# Nanobody substitutions against a Xanthomonas GHMP kinase C-terminal domain protein

The target was a GHMP kinase C-terminal domain-containing protein from Xanthomonas arboricola pv. pruni, possibly just one domain of it.

Target sequence: MQSMTIEQLRAANVAGGVAGVTLKGSGGAFLVQIATRSGAQAVLAKARSVEPRRFGNPASAFNVLRDIEGRQGFV

Starting nanobody (VHH, 124 residues): QVQLQQSGGGLVQAGGSLRLSCAASGRTSSDDQYGWFRQAPGKEREFVGGIVPAYGYTTYADSVRGRFTISRDDAKATVYLQMNSLKPEDTAVYYCATPSGKDYYIFGRGYDIWGQGTQVTVSS

In silico complex, binder last:
């Protein structure tokens, strides 16, 4: 399973390479799954890591994703 | 099971406004999520925007950002798409949709339950 950091996600999104972002429940936490336009799947990782970043609730994940350009509509 | 009933489409002049409605019935969650999509003749269906009401989270496609607004009336279990400054290019069948699962779809795919579609025609 591929992973990407928030910086890699930002870069991919600016380049138009992100087809979707999903917040998935897993084992009492939430993970962020990324689908690329090429069809690949990745999970959001901790900084400088391949380890999945876990969120205790959706609001924390939405805050991290707030600055994703393009399709993000945070106000 | 959730069912989505759409209304509010029609014919409008360029520069005008329309508000589309999407009424949800059946079992819904406080963590509901909704998306709007459209399909113009001869084109693939495209994402217009989405809302997660419990978190005040909205997203919009670049083509409609600043002109379209999504809102939710919790009392009526109804999601709205307010379309302003309409252009002939906005002519399409508009669909609302919601996921059947527990995941949140920030944008992109994952919407399983669809409304019947509402025609919007923008004349020049």
């Amino acid at each position: 399973m591929q992973s990407m950091t928030i910086e890699q996600l930002r870069a991919a999104n600016v380049a138009g390479g992100v087809a979707g972002v999903t917040l998935k429940g897993s084992g009492g936490a939430f993970l962020v799954q990324i689908a690329t336009r090429s069809g690949a799947q990745a999970v959001l990782a901790k900084a400088r890591s391949v380890e999945p970043r876990r969120f205790g609730n959706p609001a924390s994940a939405f805050n991290v994703l707030r600055d994703i350009e393009g399709r993000q509509g945070f106000v | 099971q959730v069912q989505l009933q759409q209304s509010g489409g029609g014919l409008v002049q360029a520069g005008g406004s329309l508000r589309l409605s999407c009424a949800a019935s059946g079992r819904t969650s406080s963590d509901d999520q909704y998306g709007w999509f459209r399909q113009a003749p001869g084109k693939e269906r495209e994402f217009v925007g989405g809302i997660v009401p419990a978190y005040g989270y909205t997203t919009y496609a670049d083509s409609v950002r600043g002109r379209f607004t999504i809102s939710r009336d919790d009392a009526k279990a109804t999601v709205y798409l307010q379309m302003n400054s309409l252009k002939p290019e906005d002519t399409a069948v508009y669909y609302c949709a919601t996921p059947s699962g527990k995941d949140y779809y920030i944008f992109g795919r994952g919407y399983d339950i669809w409304g019947q579609g509402t025609q919007v025609t923008v004349s020049s």

The target site included a strand (A19 to K24), a helical stretch (P58 to R71) and the tail ending at V75. Nanobody numbering is sequential along the chain. All structures and effects on binding were inferred from a prediction model, and none was measured. Each trial modified the best design so far, called the baseline.

## CDR2 and CDR3 at the strand and helix

Trial 1 made Y104V and F107E in CDR3. The starting design had no reliable pose, so the old residues had no assignable contacts. Carrying both, the binder was impaired in predicted binding. It still lacked a credible pose, leaving no contacts to explain why.

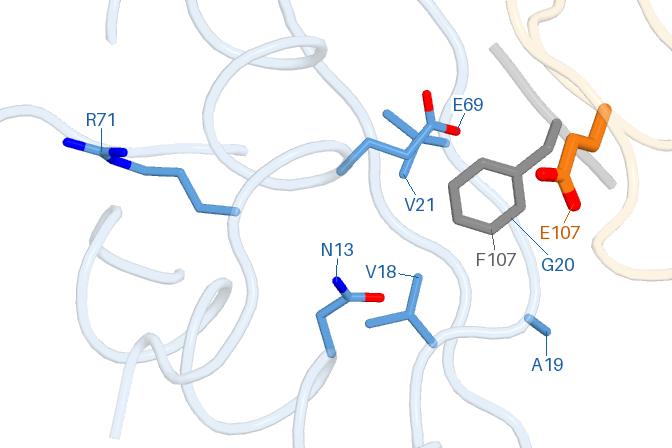
F107E near target V18, G20, V21 and E69, with the old side chain gray, the new one orange and target residues blue. Throughout, dashed lines are the polar contacts of just the one model drawn; some don't hold up in repeat predictions, and the text doesn't count them.

Trial 2 paired T59V in CDR2 with F107M, again with no known starting contacts. Here predicted binding got better, and this became the baseline. A defined pose emerged, with binder V59 against target E69 and F74. Binder M107 lay on target V18, G20, V21 and F74 and made a backbone hydrogen bond with V21. Flexible, nonpolar methionine plausibly suited that patch, though either substitution could have been responsible.

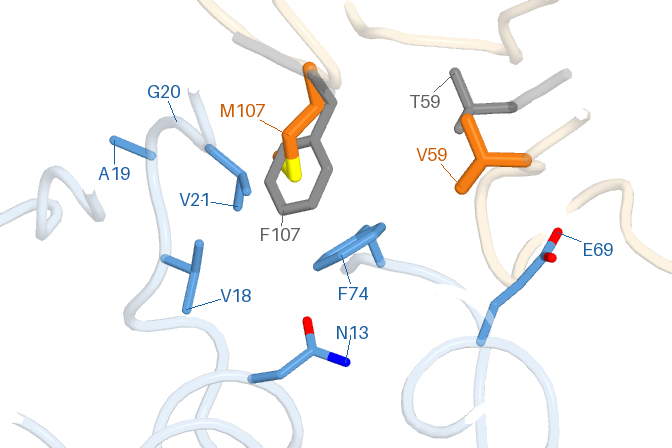
F107M and T59V with target V18, V21, E69 and F74.

Trial 3 combined G56S and Y104E. Binder G56 had only grazed target R66, while Y104 paired with the backbone of target L23 and rested on L23, P58 and F62. The pair compromised predicted affinity. The model could no longer place the binder reliably, perhaps because glutamate put a charge into a hydrophobic patch.

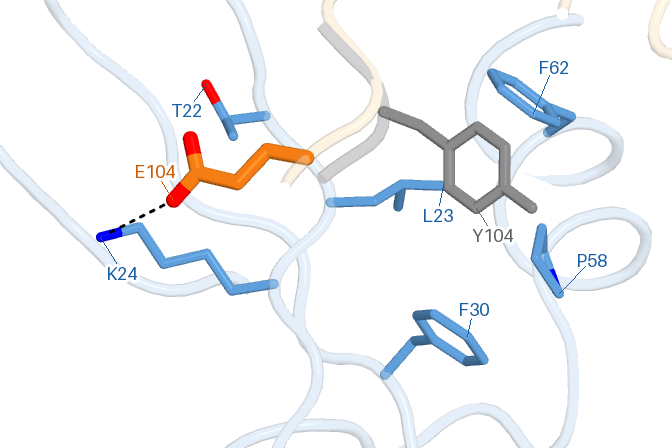
Y104E with target L23, F30, P58 and F62.

Trial 4 made Y57S and V59I. Binder Y57 had leaned on target F62 and R66, and V59 on target E69 and F74. From what the model said, these likely diminished binding. No dependable pose remained. Serine may have offered too little packing surface, or isoleucine too much bulk.

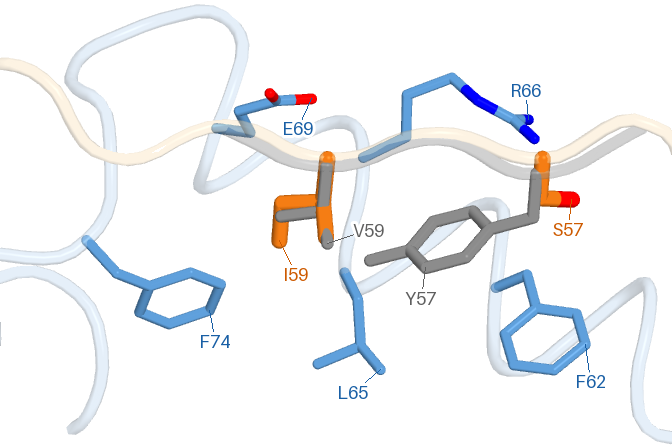
Y57S and V59I with target F62, R66, E69 and F74.

Trial 5 replaced the same two residues, with the same contacts at stake, through Y57N and V59L. With these, the binder was severely impaired in predicted binding. Its placement was again uncertain. Both trials combined a smaller polar residue at 57 with a larger one at 59, so the causes could not be separated.

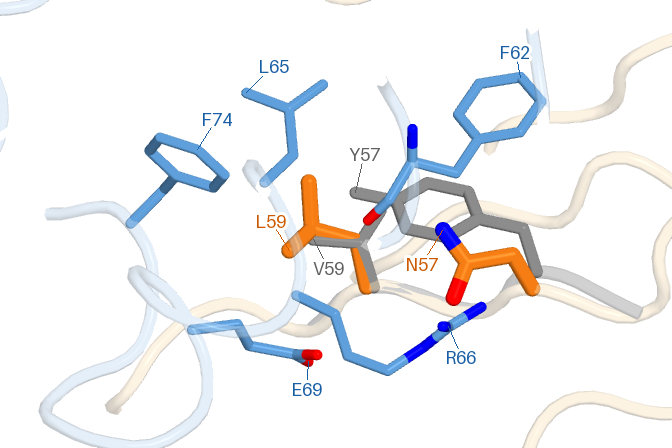
Y57N and V59L with target F62, R66, E69 and F74.

Trial 6 was Y105I, at a binder residue that had rested on target T22. Predicted binding got much better, giving a new baseline. Yet I105 only brushed target V21 and T22. The pose shifted: binder F47 reached target G70, while binder V59 and D62 left target F74, and D62 also left Q72. Isoleucine favors extended backbones and may have helped CDR3 settle along the strand, since its own contacts hardly explained the gain.

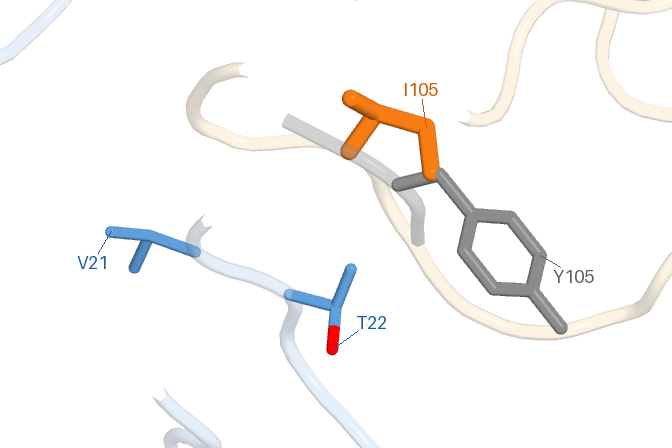
Y105I beside target V21 and T22.

Trial 7 tested Y57E. Binder Y57 now touched target F62 and hydrogen-bonded to E69. The substitution lowered predicted affinity. E57 contacted target A59 and F62 but lost the hydrogen bond. A carboxylate was probably a poor match for those nonpolar residues and the nearby acidic E69.

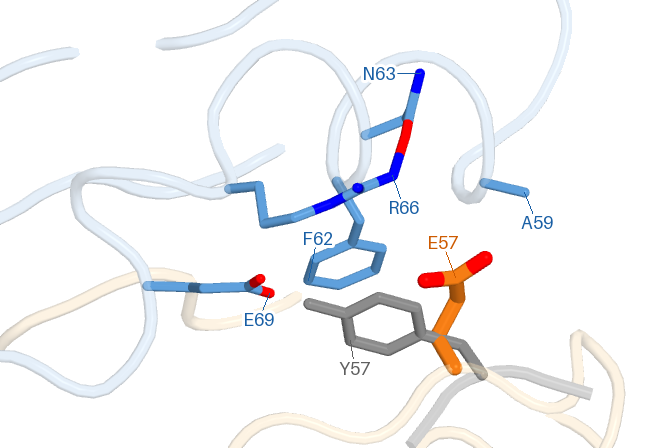
Y57E with target A59, F62, R66 and E69.

Trial 8 was G108R, where the binder's glycine had made a backbone hydrogen bond with target G73. According to the model, it likely diminished binding a great deal. The pose became unreliable, suggesting that this spot needed glycine's small size or backbone freedom.

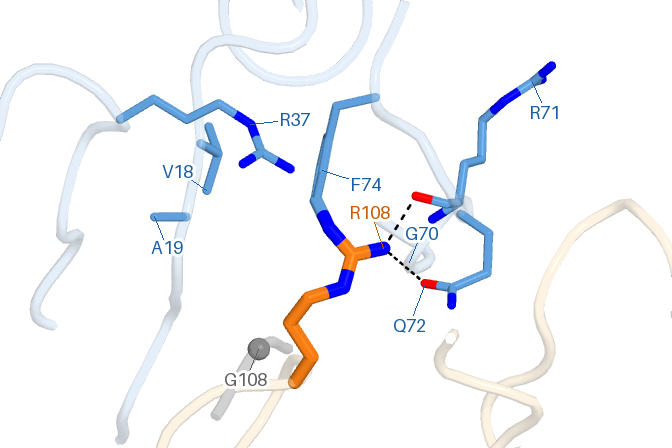
G108R with target V18, A19, R71, Q72 and F74.

## CDR1, CDR2 and the helix face

Trial 9 made V52A, trimming a binder residue that touched target F62. Carrying it, the binder was weaker in predicted binding. A52 still reached F62, and binder Y57 and R109 picked up target R66 and F74 respectively, while binder F47 lost target G70. Alanine presumably filled the space less well.

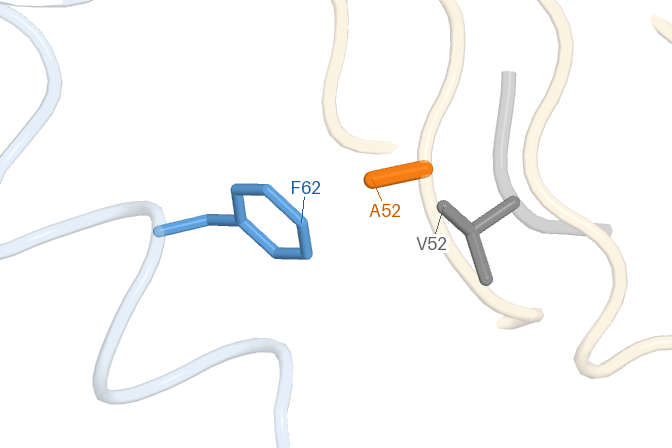
V52A beside target F62.

Trial 10 combined D31T in CDR1 with A54G in CDR2, neither position having had a steady target contact. Predicted binding got better, and both were carried forward. The new residues made no steady contact either. However, binder Y57 gained target R66, binder I106 gained target L23, and binder F47 moved from target G70 to E69. The effect was probably indirect, perhaps through loop shape.

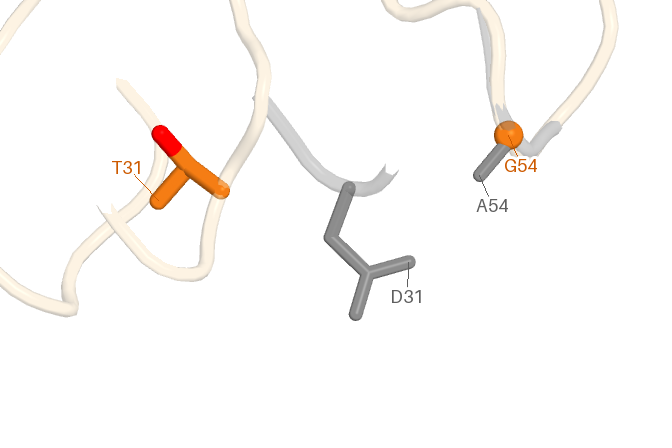
D31T and A54G, with no target residue close enough to draw.

Trial 11 made Y57I and Y104F. Binder Y57 had contacted target F62, R66 and E69, hydrogen-bonding to the last, and Y104 had held target L23, P58 and F62. The pair boosted predicted affinity and became the baseline. F104 kept the tyrosine's contacts, including the backbone bond, while I57 sat on target P58, A59 and F62. Binder D62 gained a backbone bond with target G70 and I106 reached target E69, although binder F47, V52 and Y55 lost contacts. Both new side chains plausibly suited the nonpolar surface, but neither was tested alone.

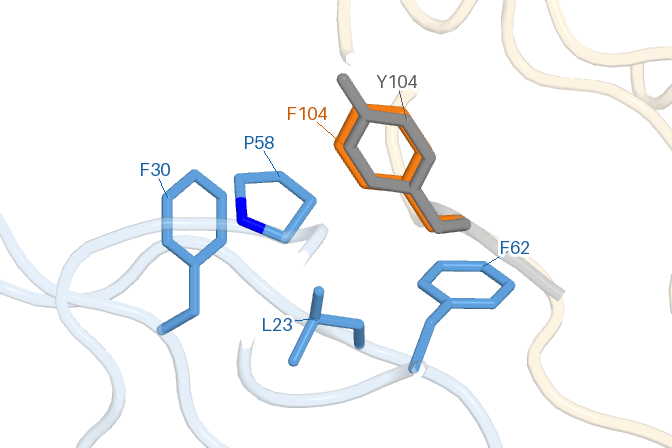
Y104F with target L23, F30, P58 and F62.

## CDR3 along the strand edge

Trial 12 tried D103Q and F104I. Binder D103 had formed a salt bridge with target K24, and F104 covered target L23, P58 and F62. By the model's account, these likely diminished binding. Q103 hydrogen-bonded to target T22 instead, and I104 kept the ring's partners. Binder T58, V59 and D62 lost contacts with the helix. Losing the charge pair was a plausible cause, as was the smaller side chain at 104.

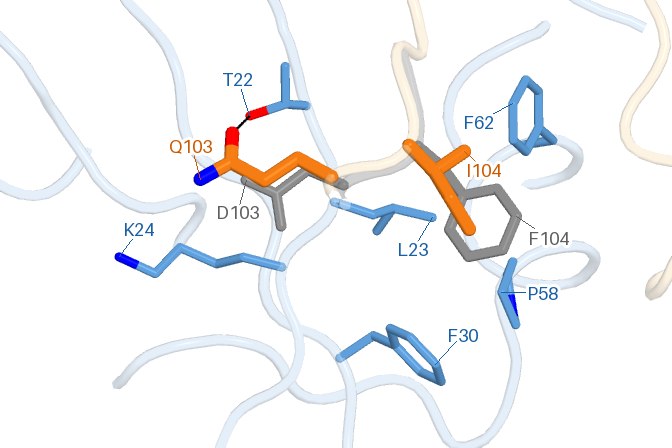
D103Q and F104I with target T22, L23, K24, P58 and F62.

Trial 13 combined Q33D and R109L. Binder Q33 had skimmed target F62, while R109 lay against target A19 and bonded to its backbone. Carrying both, the binder was greatly impaired in predicted binding. No trustworthy pose remained. Leucine could in principle keep a backbone bond, so the cause may have been lost arginine character or an acid near target F62.

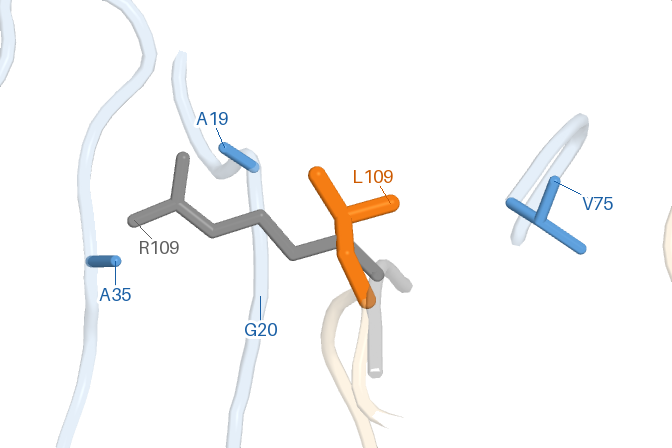
R109L with target A19, G20, A35 and V75.

Trial 14 made I106F and M107F. Both old residues had bonded to the backbone of target V21. Binder I106 nestled among target V21, L23, V32, F62, L65 and E69, and M107 touched target N13, V18, V21, I68 and Q72. Predicted binding got worse. The backbone bonds survived, but F106 lost target L23, V32 and E69 while gaining R66, and F107 traded target N13, I68 and Q72 for A19, G20 and F74. The rigid rings apparently fitted less deeply.

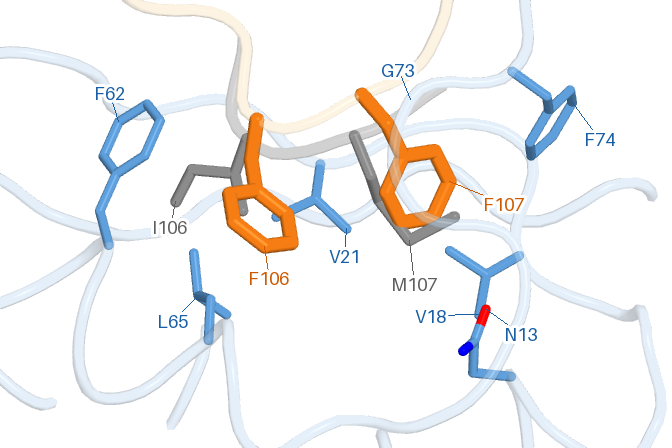
I106F and M107F with target V18, V21, F62, L65 and F74.

Trial 15 applied I106F alone, replacing the isoleucine in that same pocket. It compromised predicted affinity. F106 again missed target L23, V32 and E69, and binder F47, V59 and D62 lost contacts as in trial 14. The ring was probably too bulky for the pocket, which left the effect of M107F unresolved.

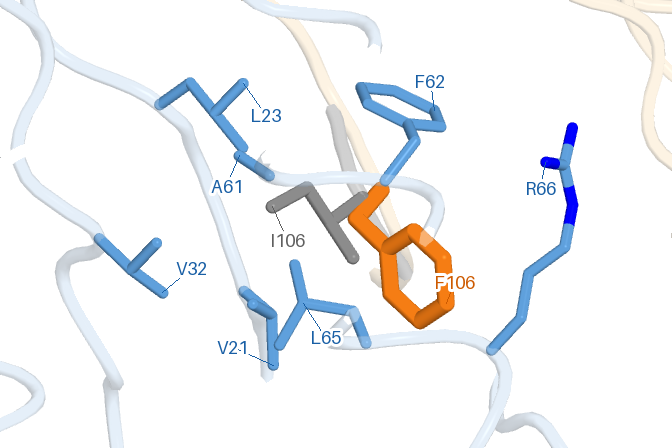
I106F with target V21, L23, V32, F62 and L65.

Trial 16 paired M107D with R109F, replacing the binder's methionine at target V18, V21 and I68 and its arginine at target A19. From what the model said, this likely diminished binding sharply. The pose could not be established. Aspartate would be costly to bury in that nonpolar patch, although the change at 109 may also have contributed.

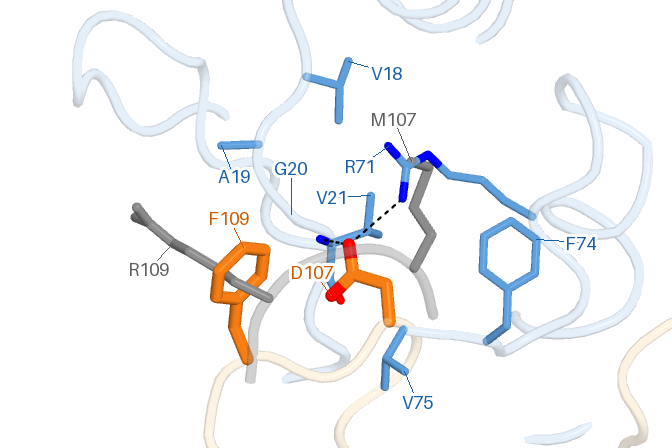
M107D and R109F with target V18, A19, V21 and F74.

## The whole interface

The best design came from trial 11 and carried D31T, A54G, Y57I, V59 in place of threonine, Y104F, Y105I and F107M. It had a confidently modelled interface and far better predicted binding than the start.

Final sequence: QVQLQQSGGGLVQAGGSLRLSCAASGRTSSTDQYGWFRQAPGKEREFVGGIVPGYGITVYADSVRGRFTISRDDAKATVYLQMNSLKPEDTAVYYCATPSGKDFIIMGRGYDIWGQGTQVTVSS

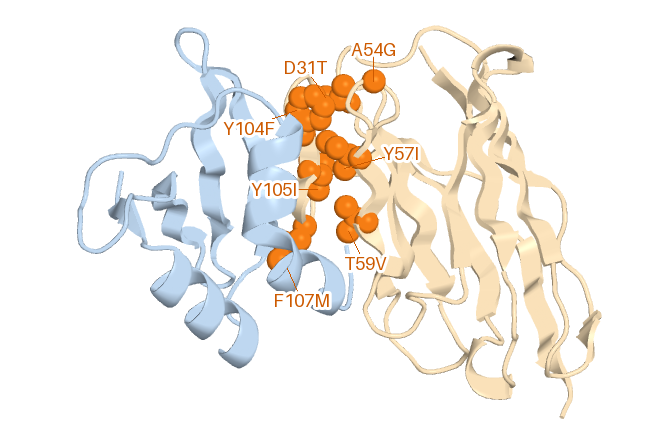
The final complex, with the target pale blue, the binder pale orange and side chains that differ from the start as orange spheres.

The predictions favored a CDR3 that paired with the target strand, through backbone bonds from binder 104 to L23, 106 and 107 to V21, and 109 to A19. The preferred binder side chains were an aromatic at 104, isoleucine at 105 and 106, methionine at 107 and glycine at 108. Keeping binder D103 opposite target K24, and keeping binder R109, also looked prudent, though neither was changed alone.

On the helix, the predictions favored hydrophobic binder residues, I57 and V59, around target F62, with valine preferred to alanine at binder 52. Binder framework residues F37, R45 and F47 covered the target's tail.

The clearest changes to avoid were arginine at binder 108, phenylalanine at 106 and glutamate at 57. Acids at binder 104 or 107 and larger residues at 59 also fared poorly in the predictions, but were only tested alongside other substitutions.